A phenylalanine on a helix is the most distinctive residue of this site, which pairs that helix with an exposed strand and is bordered by glutamates and lysines. The target is a response regulatory domain-containing protein from Desulfobacteraceae, possibly just one domain of it.

Target sequence: MCRSFLVVDDSKSMRSAIKRTILRAGFDDLKIFEAKDGKEALCLIESTPIDLIITDYNMPEMDGFEFITILKGKRDYKDIPVLLMTGEINEDKLEKFKNIGVNVHIKKDIKPEEIKPILSFTLNKFE

The starting minibinder, 83 residues long: SELLKGKRLVALMTLPDKNGKPKDIRMFIKPFTRKEGGKEKKFQNIVLVIRDAKDKDPSKDEYLELVVREETNEVVEKRRIKN

Predicted starting complex, target first:
């Protein structure tokens, strides 16, 4: 099955690193799109079917919370899984994202062998 | 706990179980090597700490320990630990 992922981060080098990490995890027939902020991401989603979004929280123009809030308010896109990248997994900070429908948080320095099971769980329900 | 010693916390997931009950899952990982057929092979020791998303009592945590072959992502060992 062909899958389309979107990586949203204001750092070009971080987007490249995450893209490389996802590709090394070994998913077949994968396309990875990029956006530098939430505004660019929303524009891309309007024109391109996206199956999963990986986004940073801290971005200029439109931060991750604002981006996800807008996305989840749109009927056609509210069910796209969103993985939040963070430098530190902190339950208190992550609770507000859970309230707007973000159920997966990953470390920004995640490795290919670490991300594959997470992506699999996110695309297929935990069993 | 000794089960988590030396492992990296890499993810927090909130996923329903088979009955639809939401669970918080913290994923801890540590790489290791083991010889197979005389050659060193790379593995990941993964511990999932599973907690009710609504009742956050850590004394009720469930633990799922996995050994995953790094090359193939195949789960080669699995052990569920309760209490």
């Amino acid at each position: 099955m062909c899958r389309s992922f979107l990586v949203v981060d204001d750092s070009k080098s971080m987007r490249s690193a995450i893209k490389r990490t996802i590709l090394r995890a070994g998913f077949d027939d994968l396309k990875i799109f990029e956006a530098k902020d939430g505004k660019e991401a929303l524009c891309l989603i309007e024109s391109t079917p996206i199956d999963l979004i990986i986004t940073d929280y801290n971005m200029p123009e439109m931060d991750g919370f604002e981006f996800i809030t807008i996305l989840k308010g749109k009927r056609d896109y509210k069910d796209i899984p969103v993985l939040l990248m963070t430098g530190e997994i902190n339950e208190d900070k992550l609770e507000k994202f859970k309230n707007i429908g973000v159920n997966v948080h990953i470390k920004k320095d995640i490795k290919p062998e670490e991300i594959k099971p997470i992506l699999s769980f996110t695309l297929n329900k935990f069993e | 706990s000794e089960l988590l010693k030396g492992k990296r916390l890499v993810a927090l997931m909130t996923l329903p179980d088979k009955n639809g009950k939401p669970k918080d899952i913290r994923m801890f990982i540590k790489p290791f090597t083991r010889k197979e057929g005389g050659k060193e092979k790379k593995f990941q020791n993964i511990v999932l700490v599973i907690r009710d998303a609504k009742d956050k009592d850590p004394s009720k945590d469930e633990y799922l320990e996995l050994v995953v072959r790094e090359e193939t992502n195949e789960v080669v060992e699995k052990r569920r630990i309760k209490n």

All structures and binding outcomes here come from computation, and none has been measured. Each round mutates the binder and is compared with the parent, the best design so far.

## Round 1

What does I29K do on the binder's second strand?

The modelled interface deteriorates. I29 rests against target E114, and lysine keeps that contact while adding salt bridges to target E113 and E114. However, binder R8 loses its salt bridges to target D109 and E114, and binder V10 loses its backbone hydrogen bond to target K107. The new charge pairs seem to come at the first strand's expense, and the parent stays.

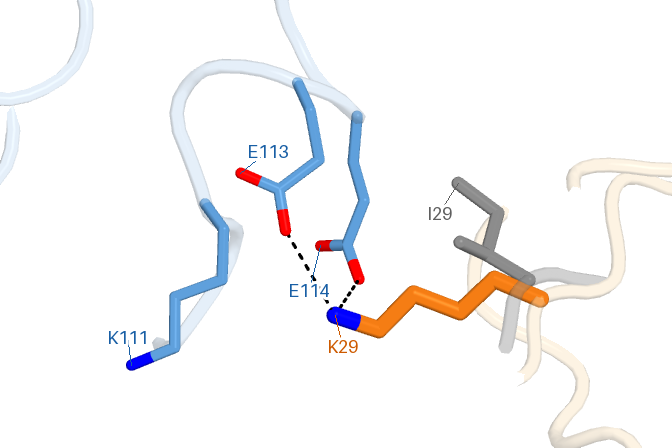
I29K near target K111, E113 and E114, with the old side chain gray, the new one orange and target residues blue. The close-ups each come from a single predicted structure, whose polar contacts are dashed; only those that persist from model to model count as bonds in the text.

## Round 2

How does R8H fare on the first strand?

The modelled interface holds about level, so the parent stays. Arginine forms salt bridges with target D109 and E114, whereas the shorter, mostly neutral histidine only grazes E114. Arginine also lies near the like-charged target K107, and removing that repulsion may offset the loss.

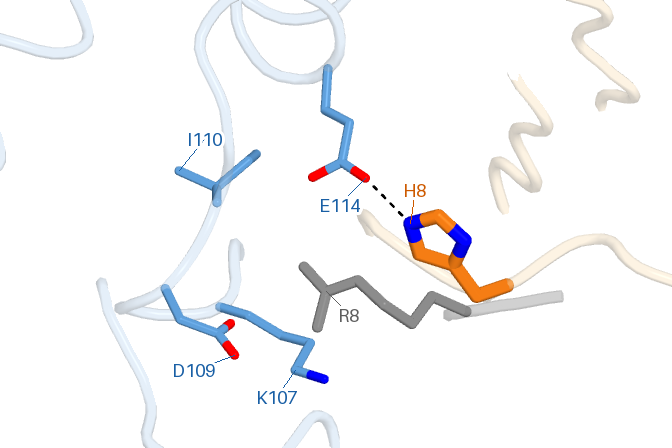
R8H with target K107, D109, I110 and E114.

## Round 3

What follows from A11E+E70D, on the first strand and in a loop?

The modelled interface deteriorates sharply, and the pair is discarded. In the parent, A11 lies against target I118 and E70 against target E113. The variant cannot be placed reliably, so its contacts are unknown. A charge beside an isoleucine is a plausible cost, but this round cannot separate the mutations.

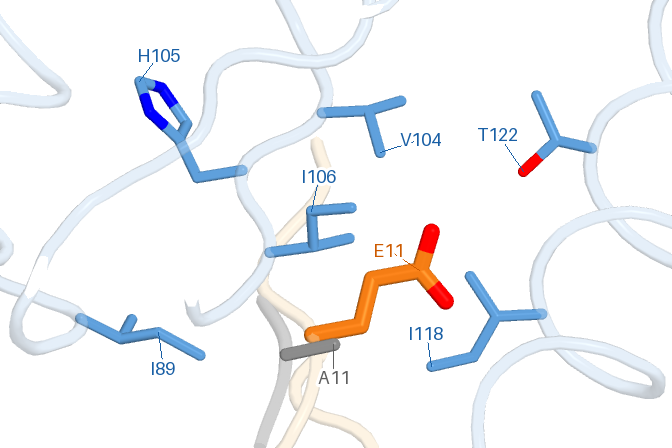
A11E with target I89, V104, H105, I106, I118 and T122.

## Round 4

Where do the loop mutations K7H+N73L lead?

The modelled interface improves, making this the new parent. Position 7 has no stable target contact before or after. N73 touches target K116, while leucine also covers P117, a nonpolar ring suited to a hydrocarbon partner. Binder R51 gains a salt bridge to target E91, and binder E71 a backbone hydrogen bond to target K116. Leucine is the likelier contributor, though it is not tested alone.

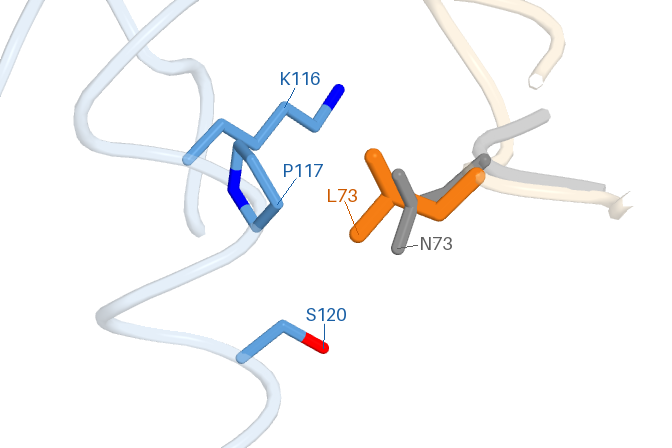
N73L with target K116, P117 and S120, the old binder laid onto the new pose.

## Round 5

What happens with Q44L on the third strand?

Here the modelled interface improves, and the mutation is carried forward. Glutamine leans on target E113 and hydrogen-bonds to its backbone. Leucine gives up that bond but touches both E113 and P117. Nonpolar cover for the proline appears to be worth more than the hydrogen bond.

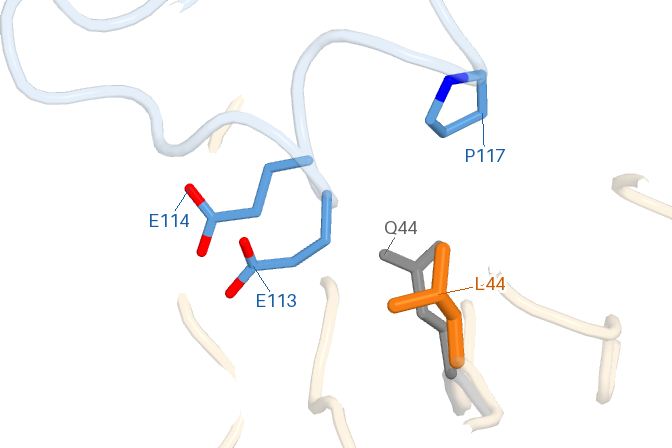
Q44L with target E113, E114 and P117.

## Round 6

How does the binder take L44F+A53Q+L73F?

The modelled interface deteriorates greatly, and the parent stands. F44 keeps target E113 but loses P117. In the loops, F73 retains leucine's partners, target K116 and P117, and position 53 only brushes target K98 either way. Binder K56 also loses its salt bridge to target E95. The rigid rings may fit poorly, but no single mutation can be blamed.

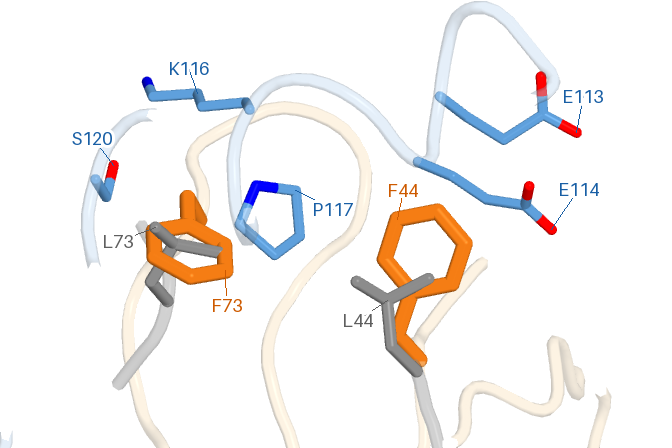
L73F and L44F with target E113, E114, K116, P117 and S120.

## Round 7

What comes of V10D+A11I, neighbours on the first strand?

A large deterioration of the modelled interface rules the pair out. V10 sits against target I110 and E114. Aspartate preserves the backbone bond to target K107, but loses I110 and brings negative charge near target D109 and E114. Isoleucine at 11 extends alanine's contact with target I118 to I106 and I110. Repulsion is a likely cause, although crowding at 11 remains possible.

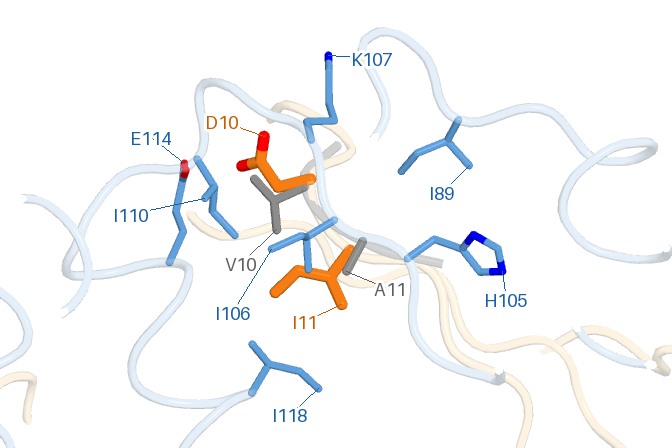
V10D and A11I with target I89, H105, I106, K107, I110, E114 and I118.

## Round 8

What is the effect of L9N on the same strand?

The modelled interface is essentially unchanged, and leucine stays. Both side chains rest on target I89. Since polar asparagine serves about as well, this contact probably does not depend on a strongly hydrophobic residue.

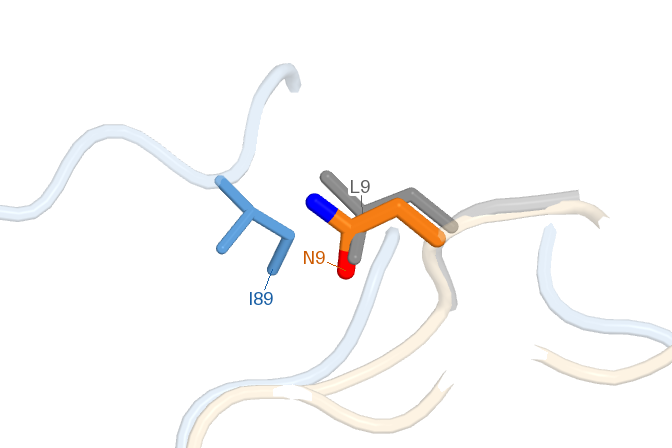
L9N with target I89.

## Round 9

How does T14A+P31K+K56H compare with the parent?

The modelled interface deteriorates, so all are dropped. A14 keeps threonine's contact with target K98 and backbone bond to target N103. On the second strand, lysine forms a salt bridge with target E113, which proline hardly reaches, while H56 gives up lysine's bridge to target E95. Binder V10 loses its bond to target K107, and binder L44 leaves target P117. As in round 1, a new charge pair accompanies weaker strand pairing.

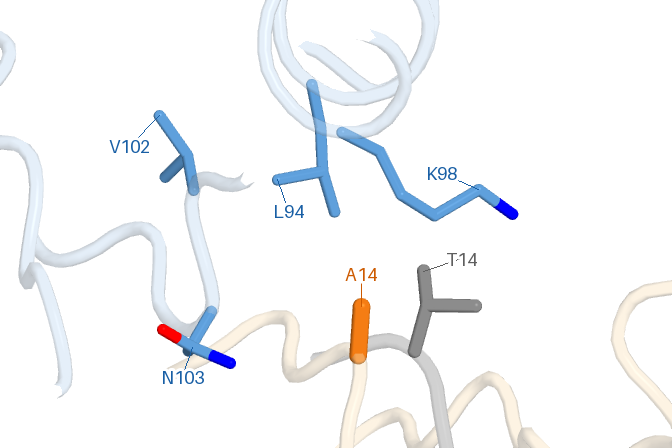
T14A with target L94, K98, V102 and N103.

## Round 10

What do K56Q+E70D+L73A do in the loops?

With these, the modelled interface deteriorates and the parent remains. Q56 loses the salt bridge to target E95. D70 only skims target E113 and lacks the backbone hydrogen bond that E70 makes to target K116. A73 no longer reaches target K116 or P117. Each mutation removes contact, so the cost may be shared.

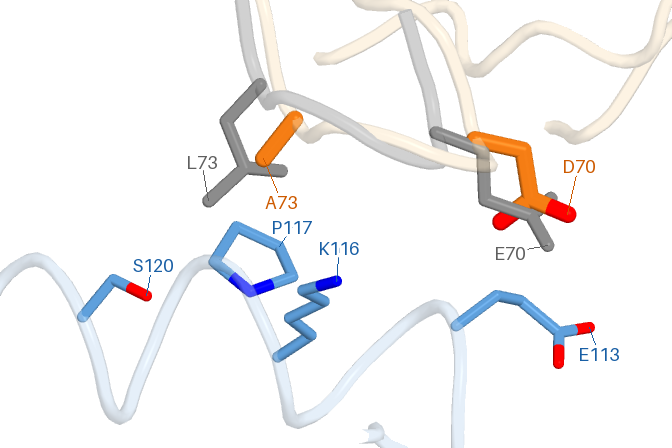
L73A and E70D with target E113, K116, P117 and S120.

## Round 11

What about L15A+E70A+L73G?

The modelled interface deteriorates, and the set is left behind. On the first strand, L15 lies against target F121, which alanine cannot reach. A70 loses target E113 and K116, and G73 keeps only a faint touch on K116. The smaller residues presumably leave too much of the helix uncovered.

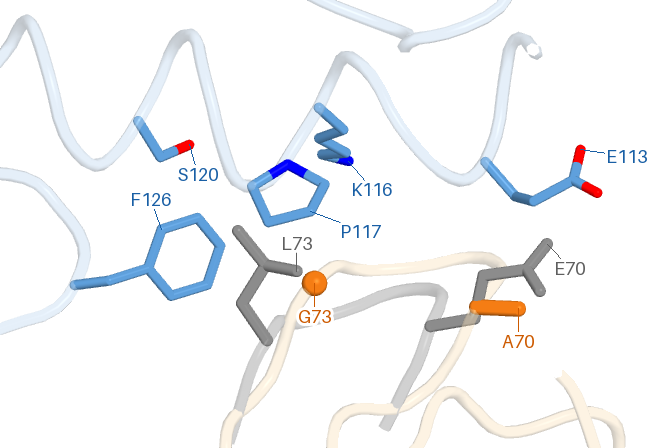
L73G and E70A with target E113, K116, P117, S120 and F126.

## Round 12

How does L15I+L44F+E70D turn out?

The modelled interface deteriorates steeply, leaving the parent in place. Residue 15 shifts from target F121 to F126, F44 again loses target P117, and D70 has no lasting contact. Both variants with F44 fare much worse, which suggests a poor fit, though other mutations accompany it each time.

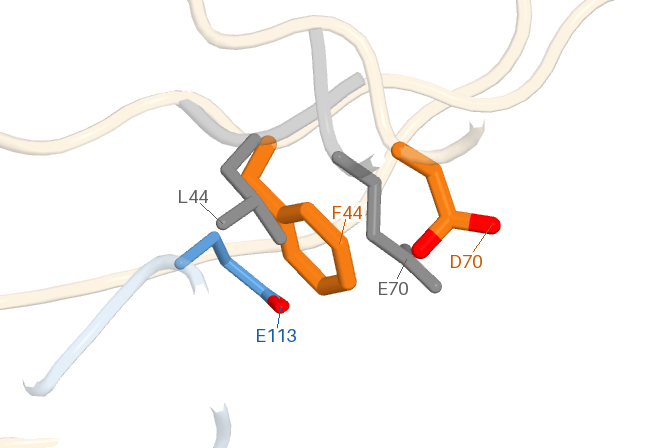
L44F and E70D with target E113, the old binder laid onto the new pose.

## Round 13

What results from L9Y+I29M+P31I, across the first two strands?

The modelled interface improves, and this becomes the parent. Y9 keeps target I89 and adds a hydrogen bond to target E91. Where I29 touches only target E114, flexible methionine also reaches P117 and I118, and I31 settles against target E113. Binder K42 and E70 gain salt bridges to target E113 and K116, respectively. Broader helix coverage plausibly helps, but the credit belongs to the group.

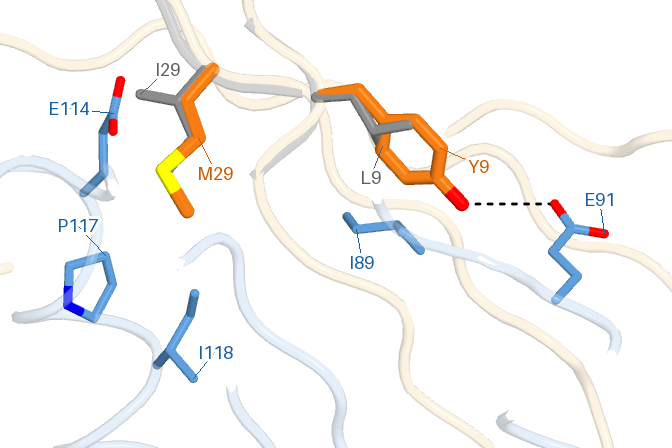
I29M and L9Y with target I89, E91, E114, P117 and I118.

## Round 14

What does A11E do by itself?

It makes the modelled interface deteriorate, so alanine stays. A11 lightly touches target I89, H105, I106 and I118, while glutamate presses against V104, I106 and I118. A carboxylate among these hydrocarbons probably sheds water without finding a partner, which may also explain part of round 3.

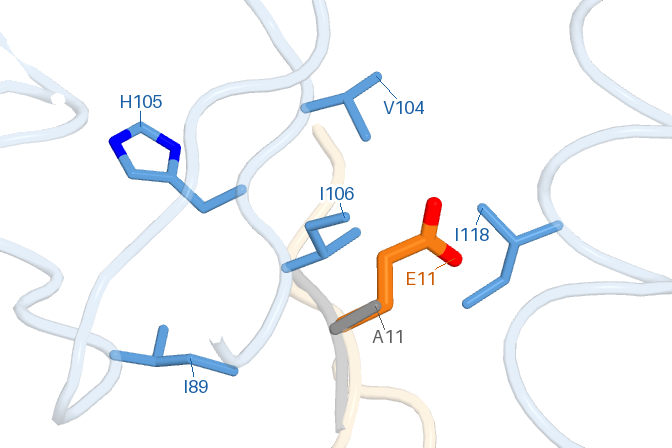
A11E with target I89, V104, H105, I106 and I118.

## Round 15

How does L12Y play out on the first strand?

The modelled interface stays much the same, and the parent is retained. Tyrosine keeps leucine's contacts with target I89 and H105, including the backbone bond to H105. It also reaches target E91 and hydrogen-bonds to target K98. The contacts do not explain why this brings no gain.

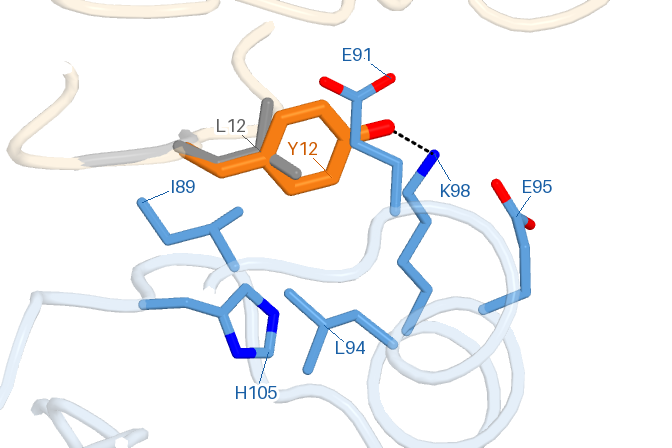
L12Y with target I89, E91, L94, E95, K98 and H105.

## Round 16

What does I46N+E70M bring, on the third strand and in a loop?

There is no clear change in the modelled interface, and neither is adopted. N46 loses isoleucine's slight contact with target P117. M70 rests on target E113 and K116 without glutamate's salt bridge or backbone bond, while binder M29 and L44 both lose target P117. Methionine's packing may compensate, but that is uncertain.

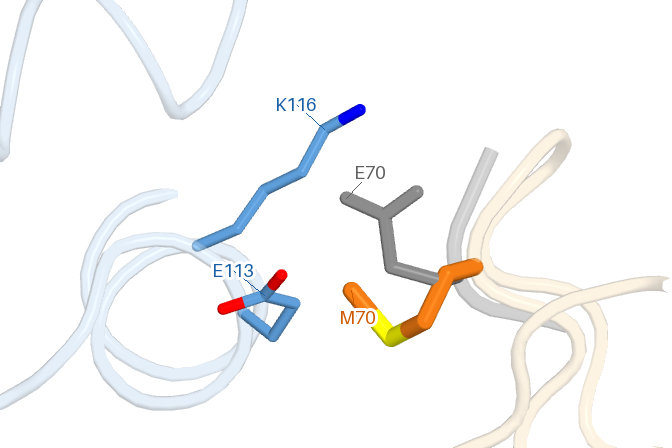
E70M with target E113 and K116.

## What this target wants

The best design comes from round 13 and carries K7H+L9Y+I29M+P31I+Q44L+N73L. Its interface is confidently predicted and far better than the starting one.

Final sequence: SELLKGHRYVALMTLPDKNGKPKDIRMFMKIFTRKEGGKEKKFLNIVLVIRDAKDKDPSKDEYLELVVREETLEVVEKRRIKN

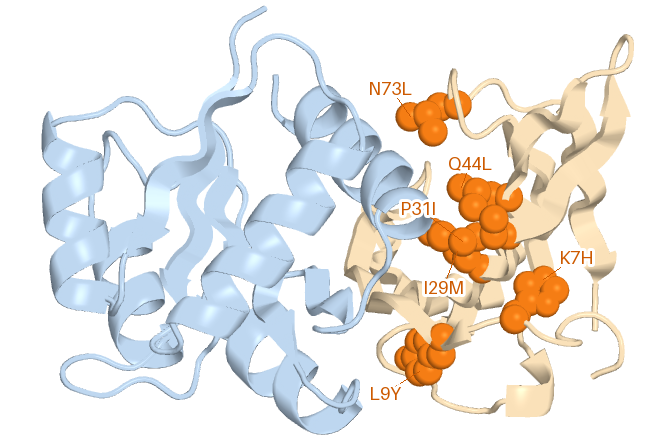
The final complex, with the target pale blue, the binder pale orange and side chains that differ from the start as orange spheres.

The predictions favor a binder strand paired with the target's, with V10, L12 and T14 bonding to the backbone of target K107, H105 and N103. Position 10 suits a nonpolar residue and 11 a small, uncharged one, while 8, 9 and 12 tolerate some variety.

Along the target helix, they favor nonpolar, nonaromatic side chains: binder L44, L73 and M29 around P117, M27 on I118, and M13 and L15 on F121. Leucine at 44 has the most direct support. At the border, the favored designs keep binder K56 beside target E95 and a long side chain at 70.

Predicted losses argue against acids at 10 or 11, lysine at 29 and, less certainly, phenylalanine at 44 or trimming 15, 70 and 73. Added salt bridges do not appear to repay disturbed strand pairing.